# Nanobody swaps against a BrnT family toxin

Target, a bacterial BrnT family toxin: MIENGYIDFEWDECKAAINAEKHGVSFEAAADAFSDPYARVVPNGKHSDYEERFFLIGMDLESRVLTVCHCERRGGSTIRIISARKSTRTEEREYWRYRNE

Starting nanobody, numbered sequentially along the chain: AVQLQASGGGFVQPGGSLRLSCAASGFTSILFPLGWFRQAPGKEREFVSAINGINGITYYADSVKGRFTISRDNSKNTVYLQMNSLRAEDTATYYCAASQGQLPRPKDFVYWGQGTQVTVSS

Backbone model:
């Protein structure tokens, strides 16, 4: 059986509002970055004792390279967005290096 | 910890079929393309097939196009490789692997499972 990949996104609306005010990045834009075919995912180096967290580094629809902290729910069919920001200069340089290889 | 468990190998006659499975745990299966590589004795490991978890795009080595089909069940975090019209040259240890990048470039496959043996012989 072949199933199309279907990804649901979820987040805390209060955290989304705080994130948008602090970083200028909506969680809607962060969700769009998951569709970037050049996106890469790396483990979050900080605590993930009971829930693995990852950074996605990918481009949103406004051509910004974002770093999105997230975790998986429901066996990987749901992505919970935890925070999102514009990538640092170093992260952006690595994104473009990967994309141009 | 990221773990990949491959199964489904076996002994089959030429022209036969096998279905390999790879169950993944400890990572986001949607965001890490899963794929298959194989290695025959005395040869280098070669790419076979991969599937992107987000957009479902599949990739195949030329040697297996039209005979092998890769699919993914995201609810089970499992990838399947349906191998049809098997030939003697398909005999190899098949390895499941996961990539850190959405494009399945060989150098980005950094998580590897144990191999499962596929033997195609009369």
């Amino acid at each position: 059986m072949i199933e199309n990949g279907y990804i649901d996104f979820e987040w805390d609306e209060c955290k989304a509002a705080i994130n948008a005010e602090k970083h200028g990045v909506s969680f809607e834009a962060a969700a769009d970055a998951f569709s970037d075919p050049y996106a890469r995912v790396v483990p979050n180096g900080k605590h993930s004792d009971y829930e693995e967290r990852f950074f996605l580094i990918g481009m949103d629809l406004e051509s910004r390279v974002l770093t999105v902290c997230h975790c998986e729910r429901r066996g990987g069919s749901t992505i919970r967005i935890i925070s999102a920001r514009k990538s640092t200069r170093t992260e952006e340089r690595e994104y473009w290096r990967y994309r141009n290889e | 910890a990221v773990q990949l468990q491959a199964s489904g190998g076996g002994f089959v006659q030429p022209g036969g079929s096998l279905r390999l499975s790879c169950a993944a745990s400890g990572f986001t299966s949607i965001l890490f393309p899963l794929g298959w590589f194989r290695q025959a004795p005395g040869k280098e490991r070669e790419f076979v097939s991969a599937i992107n978890g987000i957009n479902g795009i599949t990739y195949y080595a030329d040697s297996v196009k039209g005979r092998f089909t890769i699919s993914r069940d995201n609810s089970k975090n499992t990838v399947y490789l349906q191998m049809n019209s098997l030939r003697a040259e398909d005999t190899a240890t098949y390895y499941c692997a996961a990539s850190q990048g959405q494009l399945p470039r060989p150098k980005d496959f950094v998580y590897w499972g144990q191999g499962t043996q596929v033997t195609v012989s009369s």

The structures and effects on binding described here are a model's predictions, plausible but unmeasured.

## Gln102Tyr and Arg105Gly

What do the binder's CDR3 swaps Gln102Tyr and Arg105Gly do? Predicted affinity decreases, so the starting design remains the baseline. The mutant cannot be placed reliably, but glycine cannot replace Arg105's salt bridge to target Glu101 or its hydrogen bond to the backbone of target Tyr98.

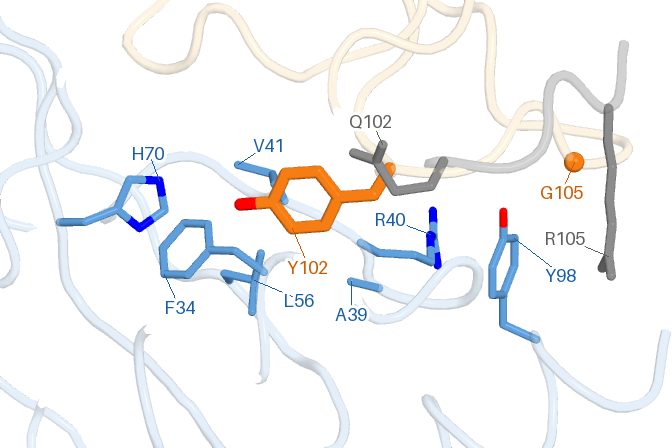
Gln102Tyr and Arg105Gly laid onto the starting pose, with old side chains gray, new ones orange, and target residues including Phe34, Ala39 and Tyr98 blue. Throughout, dashed lines are the polar contacts of just the one model drawn; some don't hold up in repeat predictions, and the text doesn't count them.

## Thr28Ile and Gln102Tyr

What if Gln102Tyr accompanies Thr28Ile in CDR1? This mutant ranks better and becomes the baseline. Tyr102 keeps glutamine's packing on target Pro37 and Ala39 and adds a hydrogen bond to the backbone of target Phe34. That gain may outweigh position 28's lost hydrogen bonds to target Glu72.

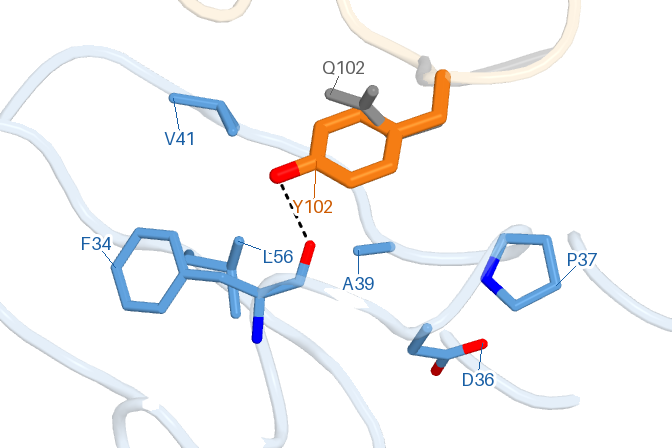
Gln102Tyr beside target Phe34, Pro37 and Ala39.

## Arg105His

How does Arg105His in CDR3 fare? It ranks far worse, with no dependable pose. Arg105 lies against target Tyr98 and hydrogen-bonds to its backbone. Histidine, shorter and mostly uncharged, probably lacks the reach.

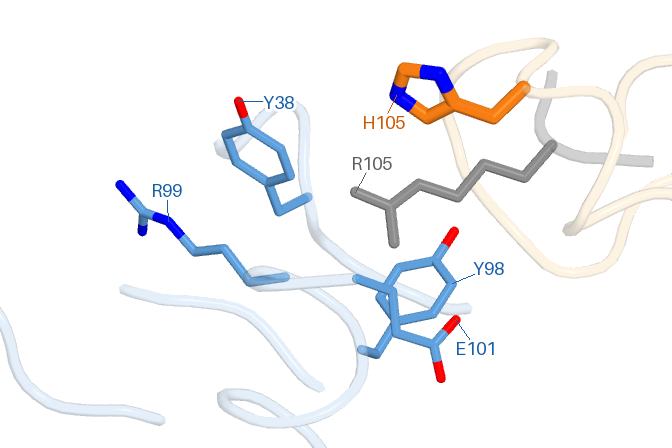
Arg105His near target Tyr98 and Glu101.

## Gly53Leu

What follows from Gly53Leu in CDR2? The predicted effect is negative. Contacts do not explain it, since Gly53 has no steady partner and the mutant's placement is uncertain. The loop may need glycine's small size or flexibility.

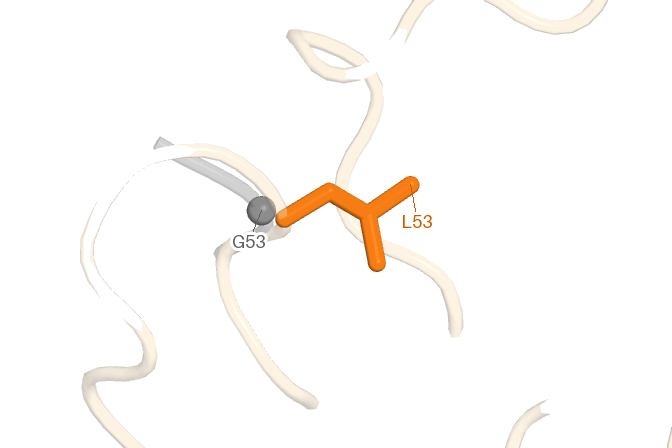
Gly53Leu, with no target residue close enough to draw.

## Phe27Tyr and Lys107Arg

What about Phe27Tyr in CDR1 with Lys107Arg in CDR3? The pair is expected to reduce affinity. In the baseline, Phe27 rests against target Asp49 and Glu52, and Lys107 forms a salt bridge with target Glu101. Both swaps are conservative, and without a reliable mutant structure the cause is unclear.

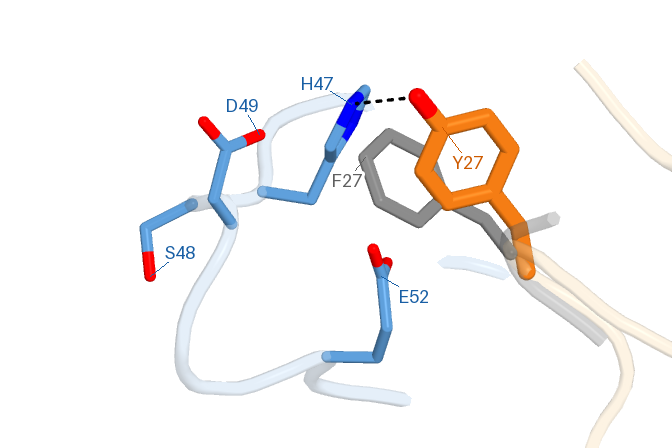
Phe27Tyr near target Asp49 and Glu52.

## Tyr102His

How does Tyr102His in CDR3 compare? It ranks worse, and its binding position is unresolved. Histidine's smaller ring probably cannot reach the backbone of target Phe34 as tyrosine's hydroxyl does.

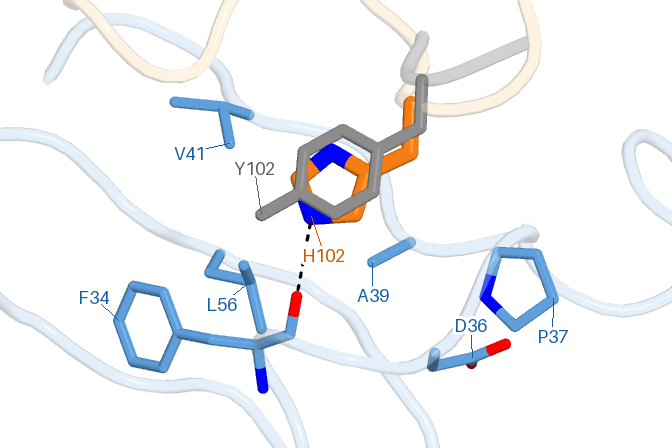
Tyr102His beside target Phe34, Pro37 and Ala39.

## Ile54Phe

What does Ile54Phe do in CDR2? Predicted affinity increases greatly, making this the baseline. The ring keeps isoleucine's contacts with target Ile7 and Phe34 and also reaches Phe9, plausibly burying more of this hydrophobic patch. Elsewhere, the backbone of binder Leu103 gains a hydrogen bond to target Tyr98, while binder Asp108 loses its own.

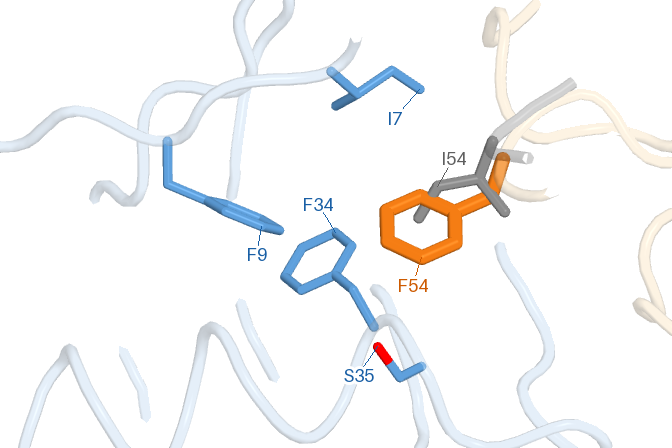
Ile54Phe among target Ile7, Phe9 and Phe34.

## Phe32Met and Phe54Leu

What happens with Phe32Met in CDR1 and Phe54Leu in CDR2? The predicted effect is positive, and both join the baseline. Met32 retains contact with target Val41 and adds target Phe54, whereas binder Leu54 keeps only target Ile7. Flexible methionine may fit well enough to offset that loss, but neither swap is tested alone.

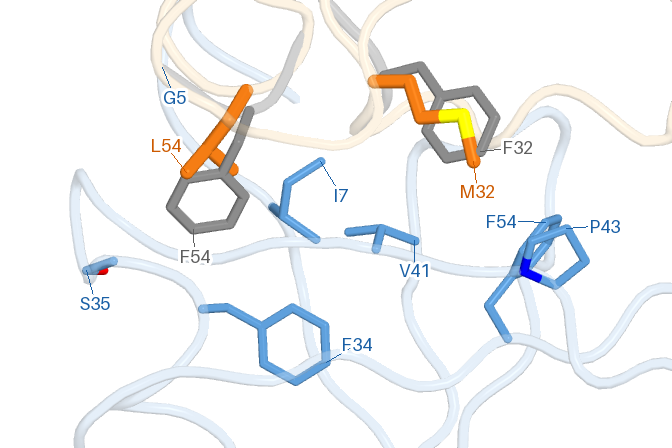
Phe32Met and Phe54Leu with target Ile7, Phe34, Val41 and Phe54.

## Met32Gly and Tyr102Pro

How do Met32Gly in CDR1 and Tyr102Pro in CDR3 fare? Predicted affinity decreases sharply, and no trustworthy complex emerges. Glycine removes the side chain covering target Val41 and Phe54. Proline lacks both the hydroxyl that bonds to target Phe34 and an amide hydrogen for backbone pairing with target Ala39. Either swap could be responsible.

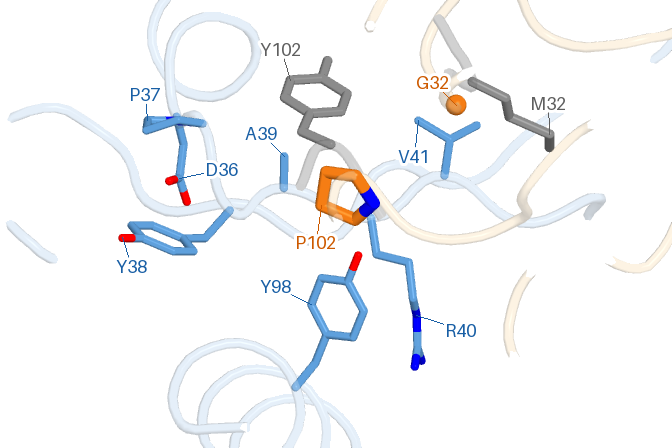
Met32Gly and Tyr102Pro with target Pro37, Ala39 and Val41.

## Ser29Tyr and Leu31His

What comes of Ser29Tyr with Leu31His in CDR1? The mutant ranks far worse and has no convincing placement. Tyrosine may be too bulky where Ser29 hydrogen-bonds to target Glu72, or histidine may fit poorly where Leu31 meets target Phe34, Val41 and Ile79.

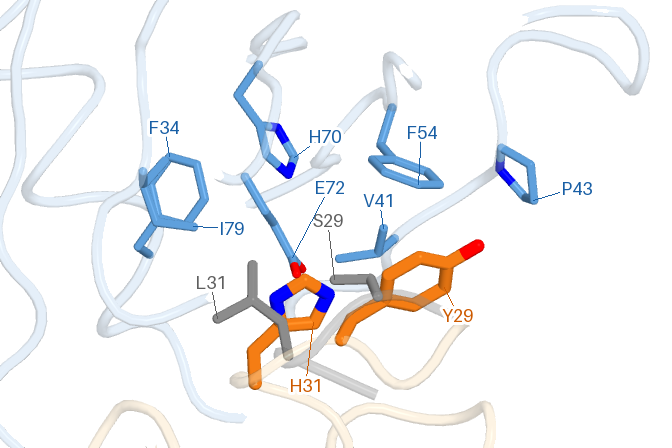
Ser29Tyr and Leu31His near target Phe34, Val41, Glu72 and Ile79.

## Gly26Asp and Gly56Ala

What do Gly26Asp in CDR1 and Gly56Ala in CDR2 do? Predicted affinity is about unchanged, so the baseline stays. Both positions are peripheral, which may explain the tolerance: Asp26 only grazes target Glu52 and Phe54, and Ala56 makes no lasting contact.

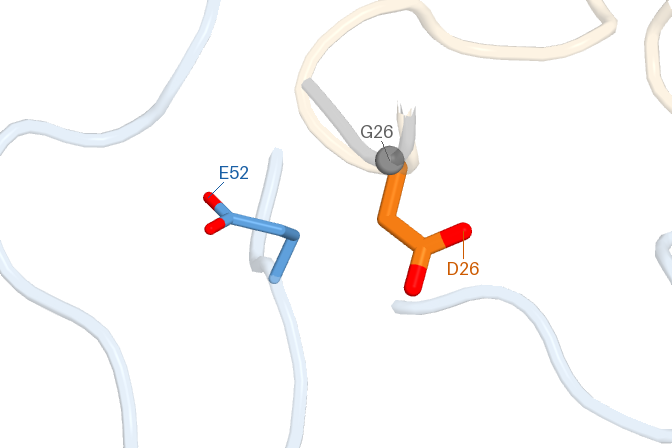
Gly26Asp near target Glu52.

## Phe27Glu and Ile28Phe

How does CDR1 respond to Phe27Glu and Ile28Phe? The mutant ranks about level and is not kept. Glu27 touches target Pro43 but sits near the like charge of target Glu52, effects that may cancel. Phe28 merely brushes the surface.

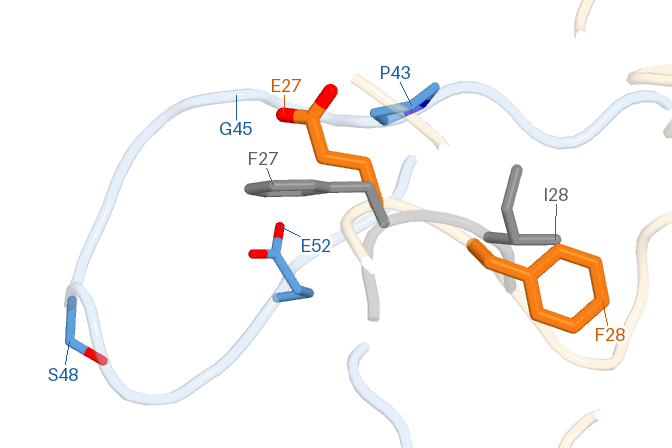
Phe27Glu and Ile28Phe near target Pro43 and Glu52.

## Tyr102Gln and Lys107Arg

What is the effect of Tyr102Gln with Lys107Arg in CDR3? Predicted affinity decreases. Gln102 loses the hydrogen bond to target Phe34 and the packing on target Asp36. Arg107 preserves the salt bridge to target Glu101 but approaches target Arg97, so repulsion might contribute.

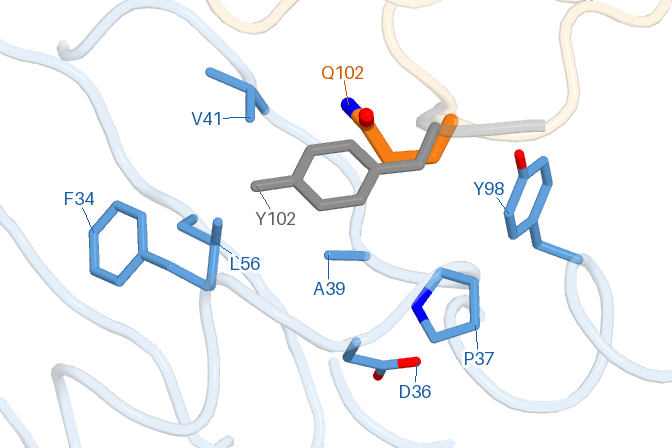
Tyr102Gln beside target Phe34, Asp36 and Ala39.

## Gln100Phe

How does Gln100Phe in CDR3 rank? It ranks worse. Backbone pairing with target Val41 and packing on Val42 survive, but the nonpolar ring cannot hydrogen-bond to target Arg40, a likely cause. Binder Arg105 also loses its bond to the backbone of target Glu101.

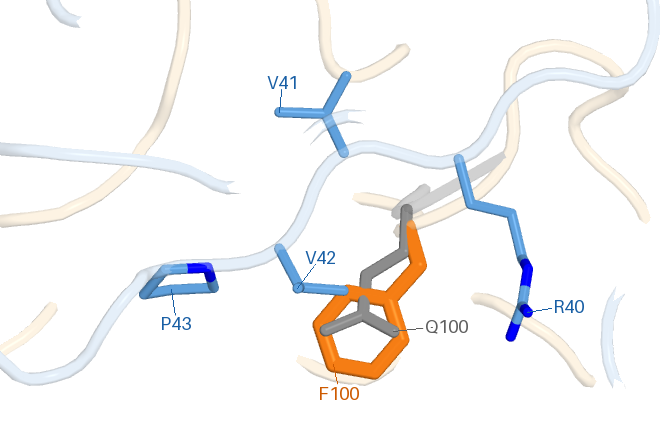
Gln100Phe alongside target Arg40, Val41 and Val42.

## Gly101Tyr and Lys107Arg

What if CDR3 carries Gly101Tyr and Lys107Arg? The predicted effect is roughly neutral, and the baseline stands. Tyr101 lies against target Arg40 and Tyr98 and hydrogen-bonds to Glu94, while Arg107 keeps the salt bridge. Losses nearby, including binder Tyr102's backbone bond to target Tyr98, may offset the gains.

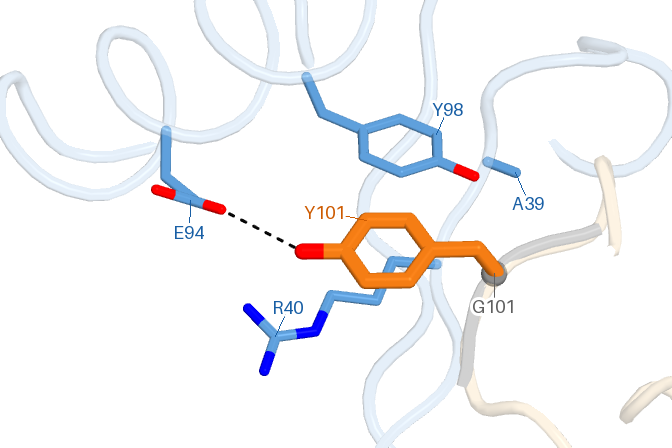
Gly101Tyr among target Arg40, Glu94 and Tyr98.

## Gly56Arg and Leu103Lys

What about Gly56Arg in CDR2 with Leu103Lys in CDR3? Predicted affinity hardly moves, and neither is kept. Arg56 finds no stable partner. Lysine's long hydrocarbon stem apparently substitutes for leucine against target Tyr38, and the backbone bond to target Tyr98 persists.

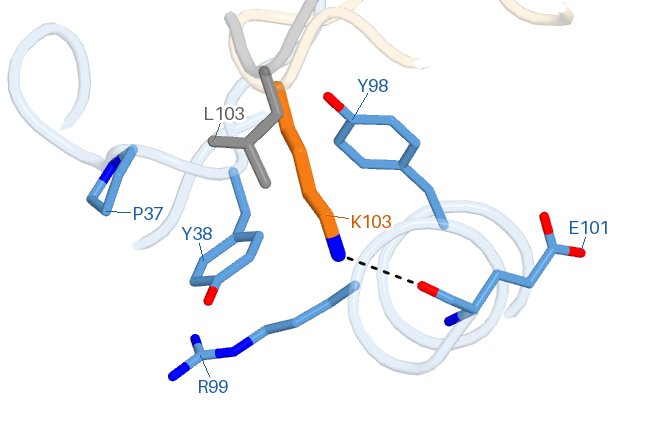
Leu103Lys beside target Tyr38 and Tyr98.

## Tyr102Leu and Leu103Ile

How do Tyr102Leu and Leu103Ile in CDR3 compare with the baseline? They are expected to reduce affinity. Leu102 keeps its contacts with target Ala39 but loses those with Phe34, Asp36 and Pro37. Both positions lose their backbone bonds to target Tyr98, and Ile103's added contact with target Pro37 seems insufficient compensation.

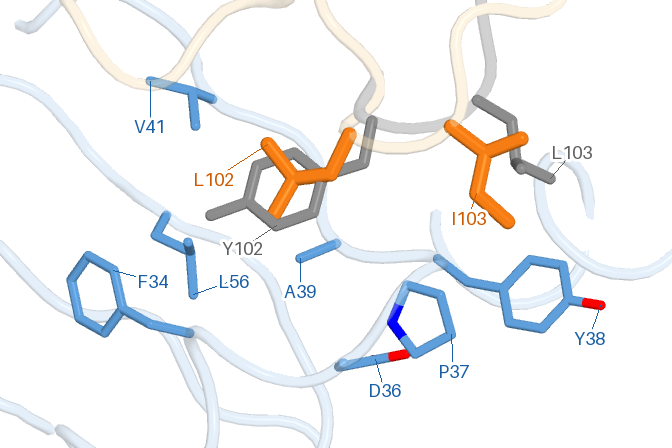
Tyr102Leu and Leu103Ile near target Phe34, Pro37, Tyr38 and Ala39.

## Gly26Tyr and Leu31Asn

What follows from Gly26Tyr and Leu31Asn in CDR1? The mutant ranks about the same, leaving the baseline in place. Tyr26 skims the surface, and Asn31 keeps target Val41 but loses Phe34 and Ile79. Other binder residues may compensate: Ile30 picks up target Ile7 and Ile79, and Leu54 reaches target Phe34.

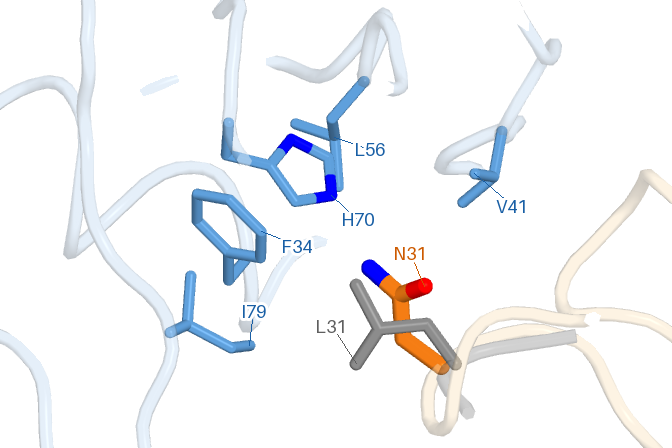
Leu31Asn near target Phe34, Val41 and Ile79.

## Tyr102Gln

What does Tyr102Gln do alone in CDR3? The predicted effect is negative. Backbone bonds to target Ala39 and Tyr98 remain, but the hydrogen bond to target Phe34 and packing on Asp36 disappear, suggesting that tyrosine's advantage lies in its ring and hydroxyl.

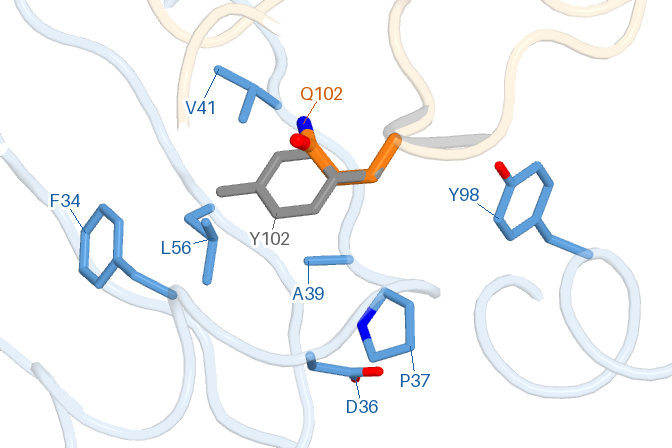
Tyr102Gln with target Phe34, Asp36, Ala39 and Tyr98.

## Thr28Ile, Phe32Met, Ile54Leu and Gln102Tyr together

The best design carries these four swaps and ranks far better than the start, with a confidently predicted interface.

Its sequence: AVQLQASGGGFVQPGGSLRLSCAASGFISILMPLGWFRQAPGKEREFVSAINGLNGITYYADSVKGRFTISRDNSKNTVYLQMNSLRAEDTATYYCAASQGYLPRPKDFVYWGQGTQVTVSS

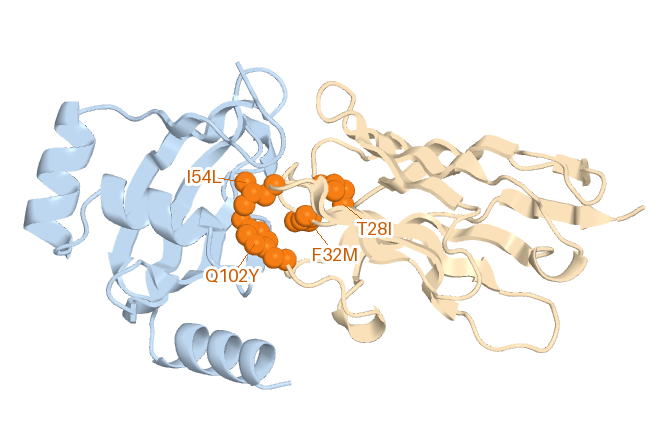
The whole complex, target pale blue and binder pale orange, with side chains that differ from the start as orange spheres.

## What this target wants from a binder

The predictions favor a CDR3 that pairs its backbone with target Ala39 and Val41 and adds polar contacts through its side chains. Binder Tyr102, reaching the backbone of target Phe34, outranks glutamine and histidine. Gln100 supplies a hydrogen bond to target Arg40, and the long, positive Arg105 and Lys107 meet target Glu101.

They also favor hydrophobic side chains at binder positions 32 and 54, with methionine against target Val41 and Phe54 and leucine against target Ile7 as the best pair tried. At binder position 54, phenylalanine far outranks isoleucine. The best design keeps small, polar Ser29 beside target Glu72, and Ile30 and Leu31 for packing, although Asn31 is tolerated in one pairing.

Binder positions 26, 28, 56, 101 and 103 accept some variation without clear gain. The predictions argue against shortening Arg105, enlarging Gly53, or removing the side-chain hydrogen bonds of Gln100 and Tyr102. They strongly disfavor Met32Gly with Tyr102Pro, and Ser29Tyr with Leu31His.